# Designing a minibinder against a Mut7-C RNAse domain-containing protein

The target is a Mut7-C RNAse domain-containing protein from Actinomycetota.

Target sequence: MTSSEPCFIADRMLGRLARYLRLMGYDVSYPPSTSDAHLIAMARAEGRVLLTRDHGISLREGPRAGAPVVIEIRSSQILHQLRQLVQEGWVTRFLEPRCPVCNARLKAMEEWEARHLLPPYTLATQESFNFCRSCNCVLWEGSHWKDFRARIAHALNPR

Starting binder sequence: QSNKSQQDALSEIFPENPKIKIYLELYDQLDEIYDKSLGDPEALKEFERLEKEYDETFEEILKEEIDNQ

Here is the predicted structure of the unmutated complex.
């Protein structure tokens, strides 16, 4: 990718990976109850990299013109999945997070809105309030979220 | 119930971990006692106990989800 981050589509077995990638800021489509043929067609039509645990999809879509890019995710462990994507050059940095539920870009919540909607402990102790209009929910990134991100960053680039 | 989905981002990442329920319950208890803890020594002790449990539950979740293979 020369000027933009890749967009992904994940098969049904990779819902957890899709949520992690969305919180890392990547555009990940995660369609429910979609056949392999439909996933492949959607990947191709939308220019998305297909993430799959299905070796058979990888074999059928091998290197040929017009085929979508397919990544076979080899591990069931989330950190190994993320590490694979980092090592293969697909995930290179943390971006502004997307909603883990619906993939929409989050909107920063104004202070007056947060003060109006959130309880006192949350307001006193948390930072970075974000709103997903599609899900109609508030997400915040507290000290535990910062620690989580630091652990992911360390795991993906161990020294 | 347009604003009921007020959530820590972590609960959306680990929805399958059974300790997420405990984690969210501890957060709710912290929220409930916070204002009182600013002026009542007994409430402050309970707040500090809950905060320790909250942090420990987080660490257990991370061990299970990230540090373990």
């Amino acid at each position: 990718m020369t000027s933009s981050e890749p967009c992904f589509i994940a098969d049904r077995m990779l819902g957890r990976l899709a949520r992690y990638l969305r919180l890392m800021g990547y555009d990940v489509s995660y369609p429910p109850s979609t056949s392999d043929a439909h996933l492949i067609a959607m990947a191709r039509a939308e220019g998305r990299v297909l993430l799959t645990r299905d070796h058979g999809i990888s074999l059928r879509e091998g290197p040929r013109a017009g085929a979508p890019v397919v990544i076979e995710i080899r591990s069931s462990q989330i950190l190994h999945q993320l590490r694979q994507l980092v090592q293969e050059g697909w995930v290179t940095r943390f971006l502004e997070p997307r909603c883990p539920v619906c993939n929409a870009r989050l909107k920063a919540m104004e202070e007056w809105e947060a003060r109006h909607l959130l309880p006192p402990y949350t307001l006193a102790t948390q930072e970075s309030f974000n709103f997903c209009r599609s899900c109609n929910c508030v997400l915040w990134e507290g000290s535990h979220w910062k620690d989580f991100r630091a652990r992911i960053a360390h795991a993906l680039n161990p020294r | 119930q347009s604003n009921k989905s007020q959530q820590d981002a972590l609960s959306e990442i680990f929805p399958e971990n059974p300790k997420i329920k405990i984690y969210l319950e501890l957060y709710d208890q912290l929220d409930e006692i916070y204002d009182k803890s600013l002026g009542d020594p007994e409430a402050l002790k309970e707040f500090e106990r809950l905060e320790k449990e909250y942090d420990e539950t987080f660490e257990e979740i991370l061990k299970e989800e990230i540090d373990n293979q």

Every structure and binding outcome here comes from computation rather than measurement.

## 1. Position 27

What happens on changing binder tyrosine 27 to glutamate?

Result: The candidate scores far below the starting design. In the binder's second helix, Tyr27 lies against target Tyr121 and Trp140 and hydrogen-bonds to Thr122. With glutamate, the model finds no reliable placement, perhaps because a carboxylate suits these aromatic neighbours poorly. The starting sequence remains the working design, which changes only when outperformed.

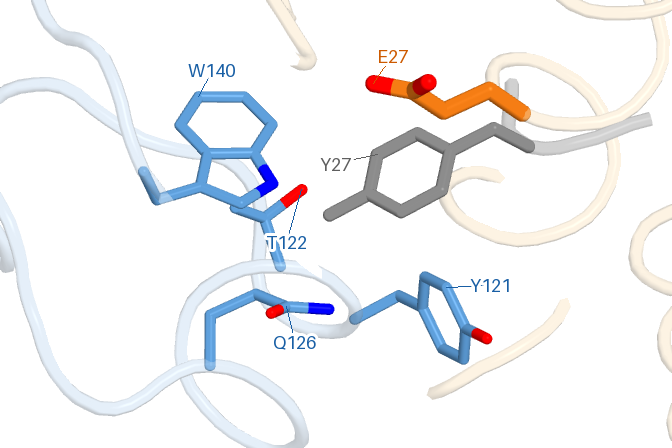
Binder tyrosine 27 (old side chain, gray) to glutamate (new, orange), with target Tyr121, Thr122 and Trp140 in blue. The close-ups each come from a single predicted structure, whose polar contacts are dashed; some don't hold up in repeat predictions, and the text doesn't count them.

## 2. Positions 31 and 58

How does the binder fare with aspartate 31 to asparagine and phenylalanine 58 to tryptophan?

Result: It outperforms the working design in silico. Binder Asn31 stays against target Pro119 and Tyr121 and adds hydrogen bonds to Thr122 and the Tyr121 backbone. In the third helix, binder Trp58 gains a hydrogen bond to the backbone of target His144 and trades contact with Asp147 for Phe148. Unlike their predecessors, both side chains can donate hydrogen bonds, which may explain the gain, though the binder also shifts and neither replacement is isolated. Both are carried forward.

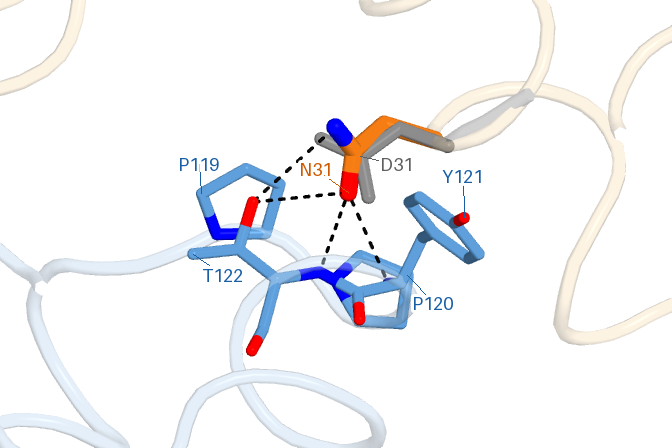
Binder aspartate 31 to asparagine, beside target Pro119, Tyr121 and Thr122.

## 3. Positions 1 and 34

What follows from changing binder glutamine 1 to asparagine and tyrosine 34 to isoleucine?

Result: The pair is predicted to be strongly deleterious. Binder position 1 has no lasting contact before or after. Ile34 still meets target Pro120 and Tyr121 but misses Ala124, making the lost ring the likelier cause.

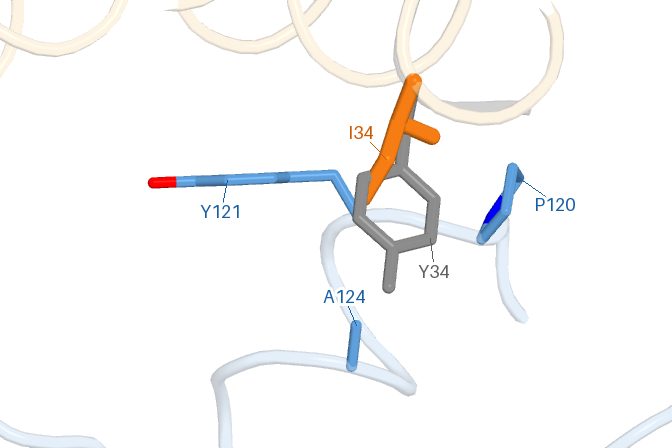
Binder tyrosine 34 to isoleucine, with target Pro120, Tyr121 and Ala124.

## 4. Position 51

What is the effect of changing binder glutamate 51 to lysine?

Result: The replacement is predicted to be about neutral and is not kept. Glutamate hydrogen-bonds to target Tyr121, whereas lysine rests against it, suggesting that charge matters little here.

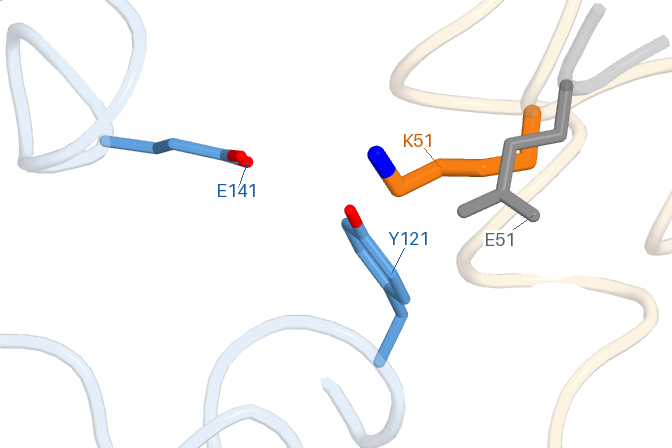
Binder glutamate 51 to lysine, with target Tyr121 and Glu141.

## 5. Positions 13 and 51

What if binder glutamate 51 to lysine comes with isoleucine 13 to valine?

Result: This candidate is much less likely to bind, by the model. In the first helix, binder Ile13 touches target Tyr20 and Leu23, and its backbone hydrogen-bonds to Arg16. Valine reaches only target Leu23 and Pro100. Since the lysine alone is about neutral, valine is probably responsible, perhaps by underfilling this hydrophobic site.

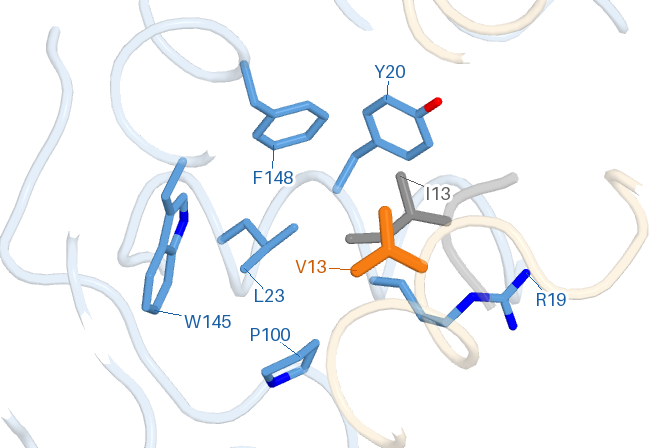
Binder isoleucine 13 to valine, near target Tyr20, Leu23 and Pro100.

## 6. Positions 30, 34 and 62

How does the binder respond to leucine 30 to isoleucine, tyrosine 34 to phenylalanine and leucine 62 to isoleucine?

Result: It underperforms the working design in silico. Binder positions 30 and 34 keep their partners, while Ile62 retains target Arg151 but loses Asp147 and Phe148. That loss may be the cause, although the replacements cannot be separated.

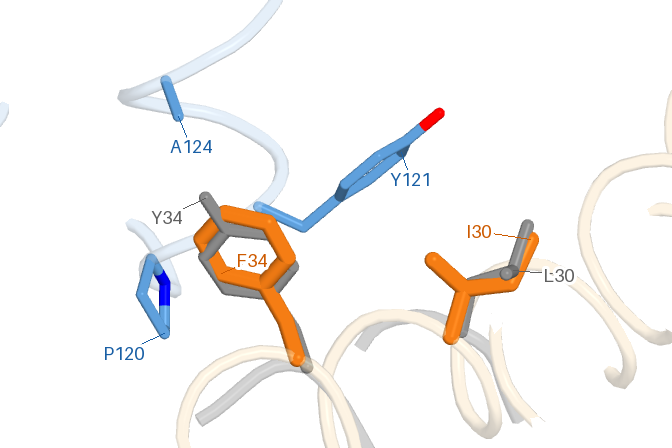
Binder tyrosine 34 to phenylalanine and leucine 30 to isoleucine, with target Pro120, Tyr121 and Ala124.

## 7. Positions 14 and 58

What comes of changing binder phenylalanine 14 to leucine and tryptophan 58 to glutamine?

Result: Together they are predicted to destabilize the complex greatly. Both original rings touch target Phe148, and binder Trp58 also engages target His144. No dependable binding arrangement emerges without them, suggesting that this patch favors aromatic cover from one or both.

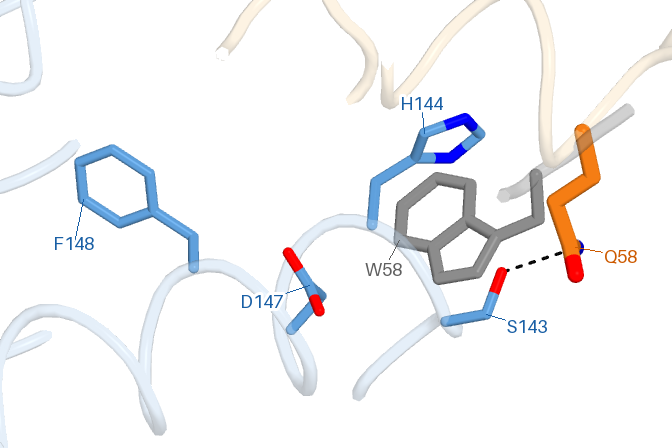
Binder tryptophan 58 to glutamine, with target His144, Asp147 and Phe148.

## 8. Position 10

Where does changing binder leucine 10 to isoleucine leave the design?

Result: It scores below the working design. Leucine sits against target Trp145, which isoleucine only grazes. Branching closer to the backbone seems to fit less well, despite equal size.

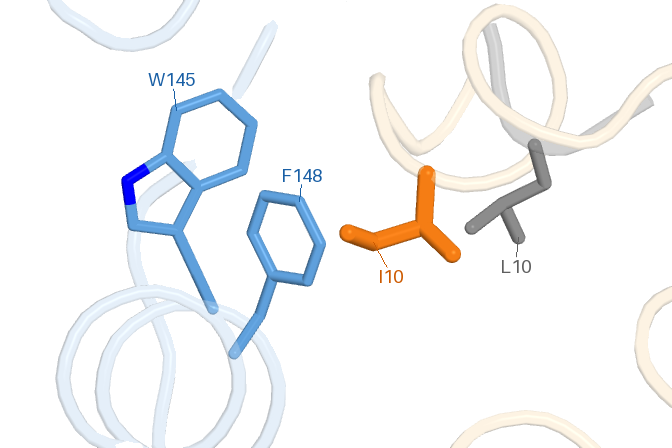
Binder leucine 10 to isoleucine, beside target Trp145 and Phe148.

## 9. Positions 3, 5 and 13

What happens with binder asparagine 3 to proline, serine 5 to threonine and isoleucine 13 to leucine?

Result: The combination is predicted to be beneficial. In the binder's opening loop, Pro3 settles against target Leu117, Asn136 and Val138, whereas asparagine only skims the surface. Binder position 5 moves from target Cys137 to Trp140. Binder Leu13 keeps isoleucine's partners and adds target Arg19 and Phe148, plus a backbone hydrogen bond to Tyr20. Better nonpolar fit may explain the gain, but no single replacement can be credited. All three are carried forward.

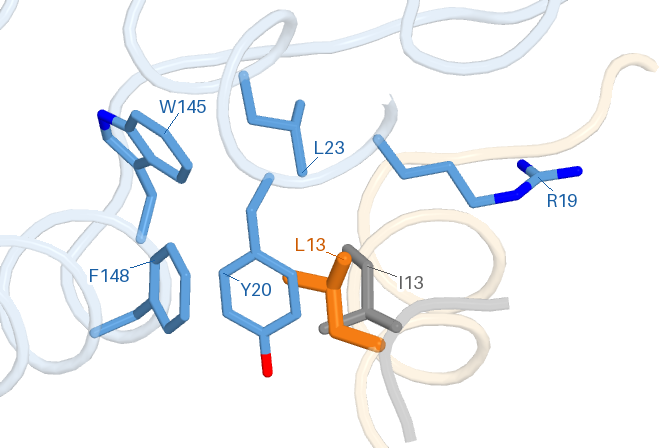
Binder isoleucine 13 to leucine, among target Arg19, Tyr20, Leu23 and Phe148.

## 10. Positions 3, 6 and 14

How does the binder do with proline 3 to phenylalanine, glutamine 6 to serine and phenylalanine 14 to glutamate?

Result: It scores far below the working design. Binder Phe3 adds target Phe131, and Ser6 preserves glutamine's contacts. Binder Glu14 leaves target Phe148 for His144, a salt bridge with Arg16 and a hydrogen bond to Tyr20. Binder Leu10 also loses target Trp145 and Phe148. The new polar bonds may not repay the lost hydrophobic contact.

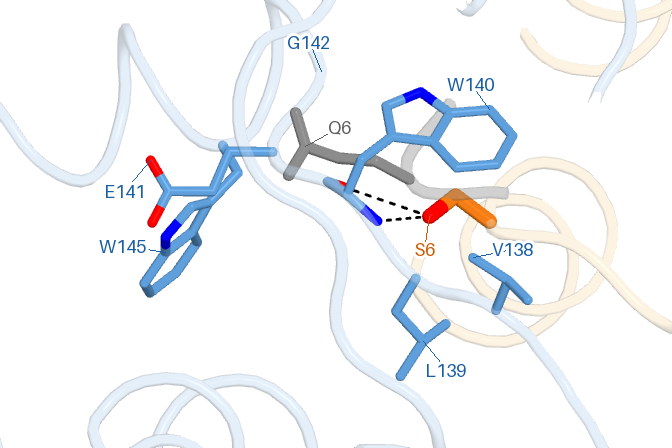
Binder glutamine 6 to serine, along target Val138, Leu139 and Trp140.

## 11. Position 67

What does changing binder aspartate 67 to tyrosine do?

Result: By the model, binding becomes much less likely. Aspartate forms a salt bridge with target Arg151, while uncharged tyrosine merely brushes it. The negative charge appears valuable here.

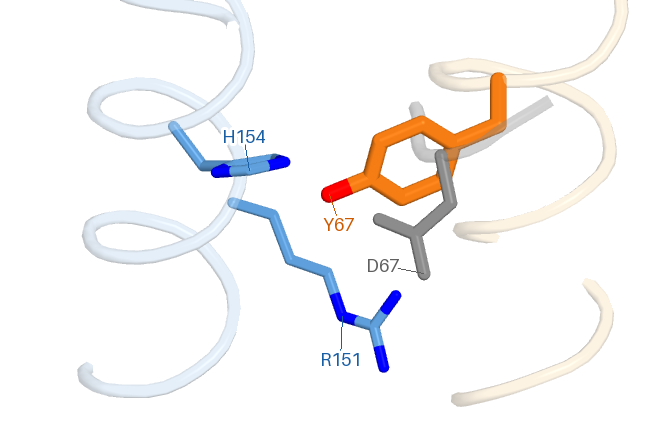
Binder aspartate 67 to tyrosine, near target Arg151 and His154.

## 12. Position 13

How does a candidate with binder leucine 13 to methionine compare?

Result: It underperforms by a wide margin in silico. Methionine keeps most of leucine's contacts but loses target Arg19, and binder Leu10 slips off target Phe148. A branched shape may fit better, though these modest changes do not fully explain the drop.

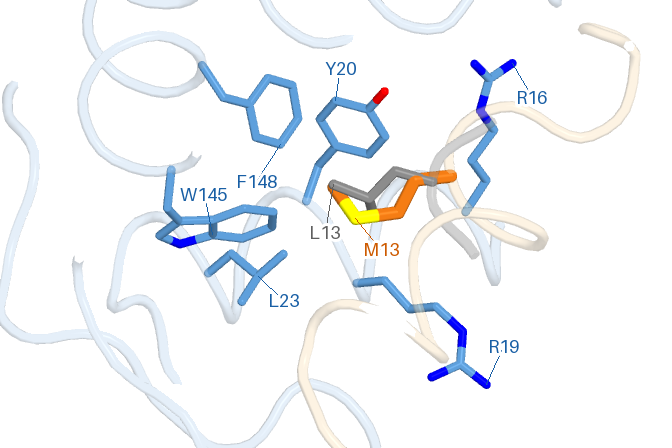
Binder leucine 13 to methionine, among target Arg19, Tyr20, Leu23 and Phe148.

## 13. Positions 23, 47 and 54

What follows from binder tyrosine 23 to alanine, phenylalanine 47 to methionine and tyrosine 54 to tryptophan?

Result: A strongly deleterious effect is predicted. Binder Met47 still meets target Tyr121, and Trp54 still meets target His144. Alanine, however, loses the ring contact and hydrogen bond that binder Tyr23 makes with that histidine, a plausible but unisolated cause.

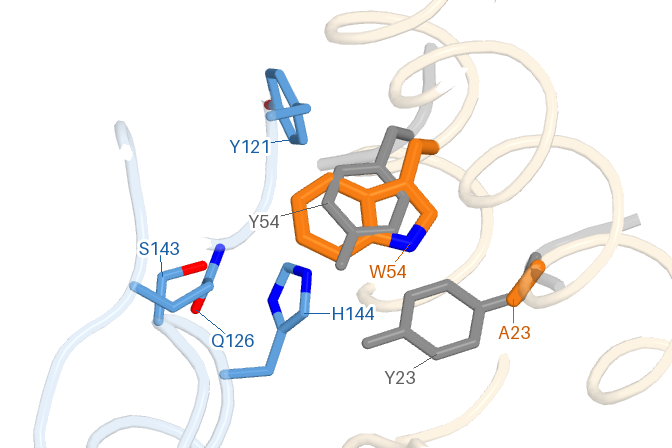
Binder tyrosine 54 to tryptophan and tyrosine 23 to alanine, with target Tyr121 and His144.

## 14. Position 9

What is the effect of changing binder alanine 9 to isoleucine?

Result: This replacement is predicted to stabilize the complex. Alanine scarcely reaches target Pro100 and Leu139, whereas isoleucine nestles against Leu23, Cys137 and Leu139. It probably fills spare hydrophobic space beside the binder's first helix, and it joins the working design.

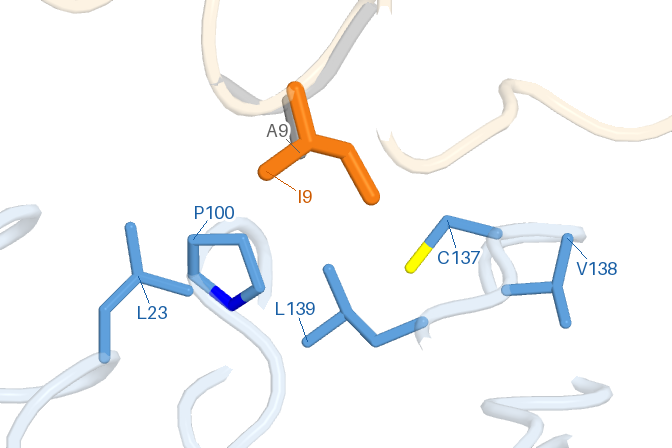
Binder alanine 9 to isoleucine, among target Leu23, Cys137 and Leu139.

## 15. Positions 3 and 6

How does the binder fare with proline 3 to serine and glutamine 6 to phenylalanine?

Result: It scores far below the working design. Binder Ser3 loses proline's hold on target Leu117, Asn136 and Val138. Binder Phe6 touches target Trp140 and Trp145 but lacks the hydrogen bonds to the Val138 and Trp140 backbones. Either change could loosen the pairing along this target strand.

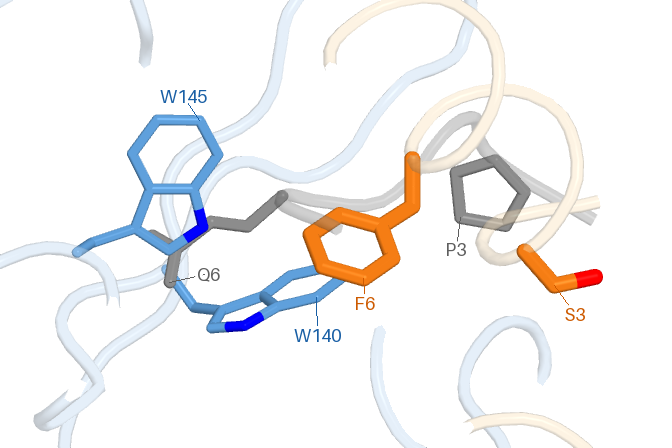
Binder glutamine 6 to phenylalanine and proline 3 to serine, with target Trp140 and Trp145 and the old binder overlaid on the new pose.

## 16. Position 9

What happens on changing binder isoleucine 9 to phenylalanine?

Result: The candidate is less likely to bind, by the model. The ring keeps target Cys137 but exchanges Leu23 and Leu139 for Pro100 and Val101. It may be too bulky for the space isoleucine occupies.

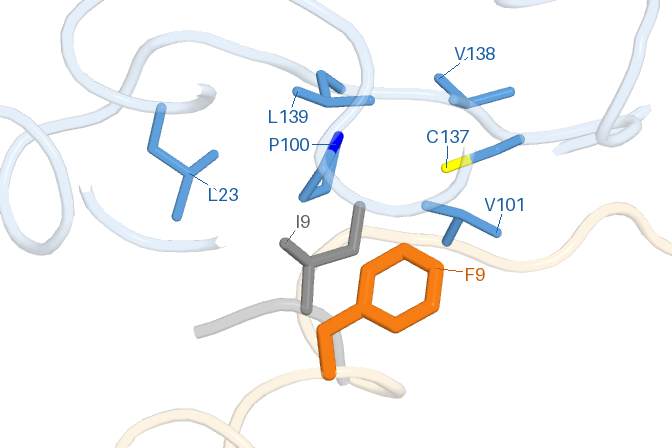
Binder isoleucine 9 to phenylalanine, with target Leu23, Pro100, Val101, Cys137 and Leu139.

## 17. Position 4

What comes of changing binder lysine 4 to glutamate?

Result: It is predicted to destabilize the complex sharply. Binder Lys4 pairs backbone to backbone with target Asn136 and Val138 and leans on Cys137. Glutamate holds only target Asn136, and the Val138 backbone bonds to binder Thr5. The altered pairing may be the cost, though the contacts do not show why glutamate causes it.

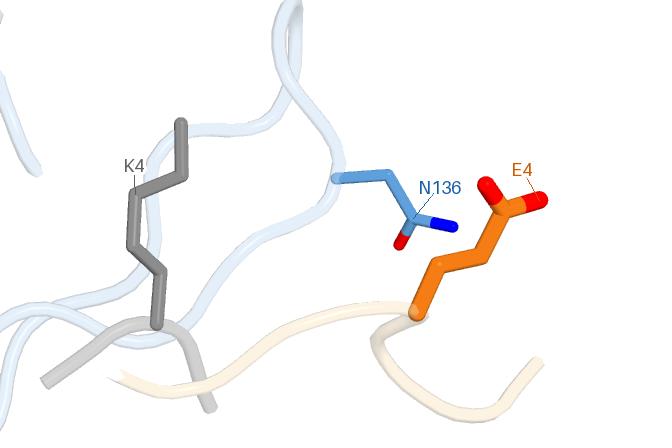
Binder lysine 4 to glutamate beside target Asn136, with the old binder overlaid on the new pose.

## 18. Positions 4, 13 and 62

How does the binder respond to lysine 4 to arginine, leucine 13 to arginine and leucine 62 to glutamine?

Result: It greatly underperforms in silico, and the model cannot place it reliably. In the working design, Lys4 pairs with the target strand, and both leucines touch target Phe148. Charged or polar groups probably suit that nonpolar surface poorly, but each replacement's share is unknown.

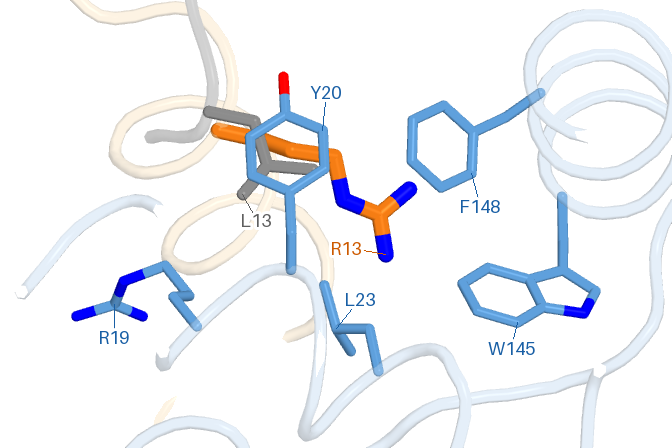
Binder leucine 13 to arginine, overlaid on the earlier design's pose, with target Arg19, Tyr20, Leu23 and Phe148.

## The final design

The best design is candidate 14, which scores far above the start and has a confidently predicted interface. It carries asparagine 3 to proline, serine 5 to threonine, alanine 9 to isoleucine, isoleucine 13 to leucine, aspartate 31 to asparagine and phenylalanine 58 to tryptophan.

Final binder sequence: QSPKTQQDILSELFPENPKIKIYLELYDQLNEIYDKSLGDPEALKEFERLEKEYDETWEEILKEEIDNQ

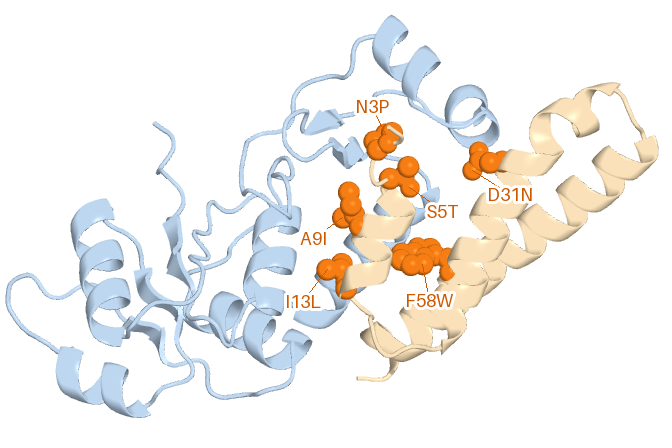
The final complex, with the target pale blue, the binder pale orange and side chains that differ from the start as orange spheres.

## What this target wants from a binder

The predictions favor closely fitted aliphatic side chains on the binder's first helix: Ile9 against target Leu23 and Leu139, Leu10 against target Trp145, and Leu13 among target Tyr20, Leu23 and Phe148. They also favor an opening stretch, including binder Pro3, Lys4 and Gln6, that pairs with the target strand at Asn136 to Leu139.

Around target Tyr121 and Thr122, the favored binder offers the rings of Tyr27 and Tyr34 and the amide of Asn31. Around target His144 and Phe148, it offers aromatic Phe14, Tyr23 and Trp58 and aliphatic Leu62. Support for most of these comes from combined replacements. A negative charge at binder position 67 suits target Arg151, while binder position 51 tolerates charge reversal.

The predictions argue against trading the binder's interface rings for small or polar side chains, disturbing the strand pairing, or treating hydrophobic residues as interchangeable: phenylalanine at binder position 9, isoleucine at 10, and valine or methionine at 13 are all disfavored.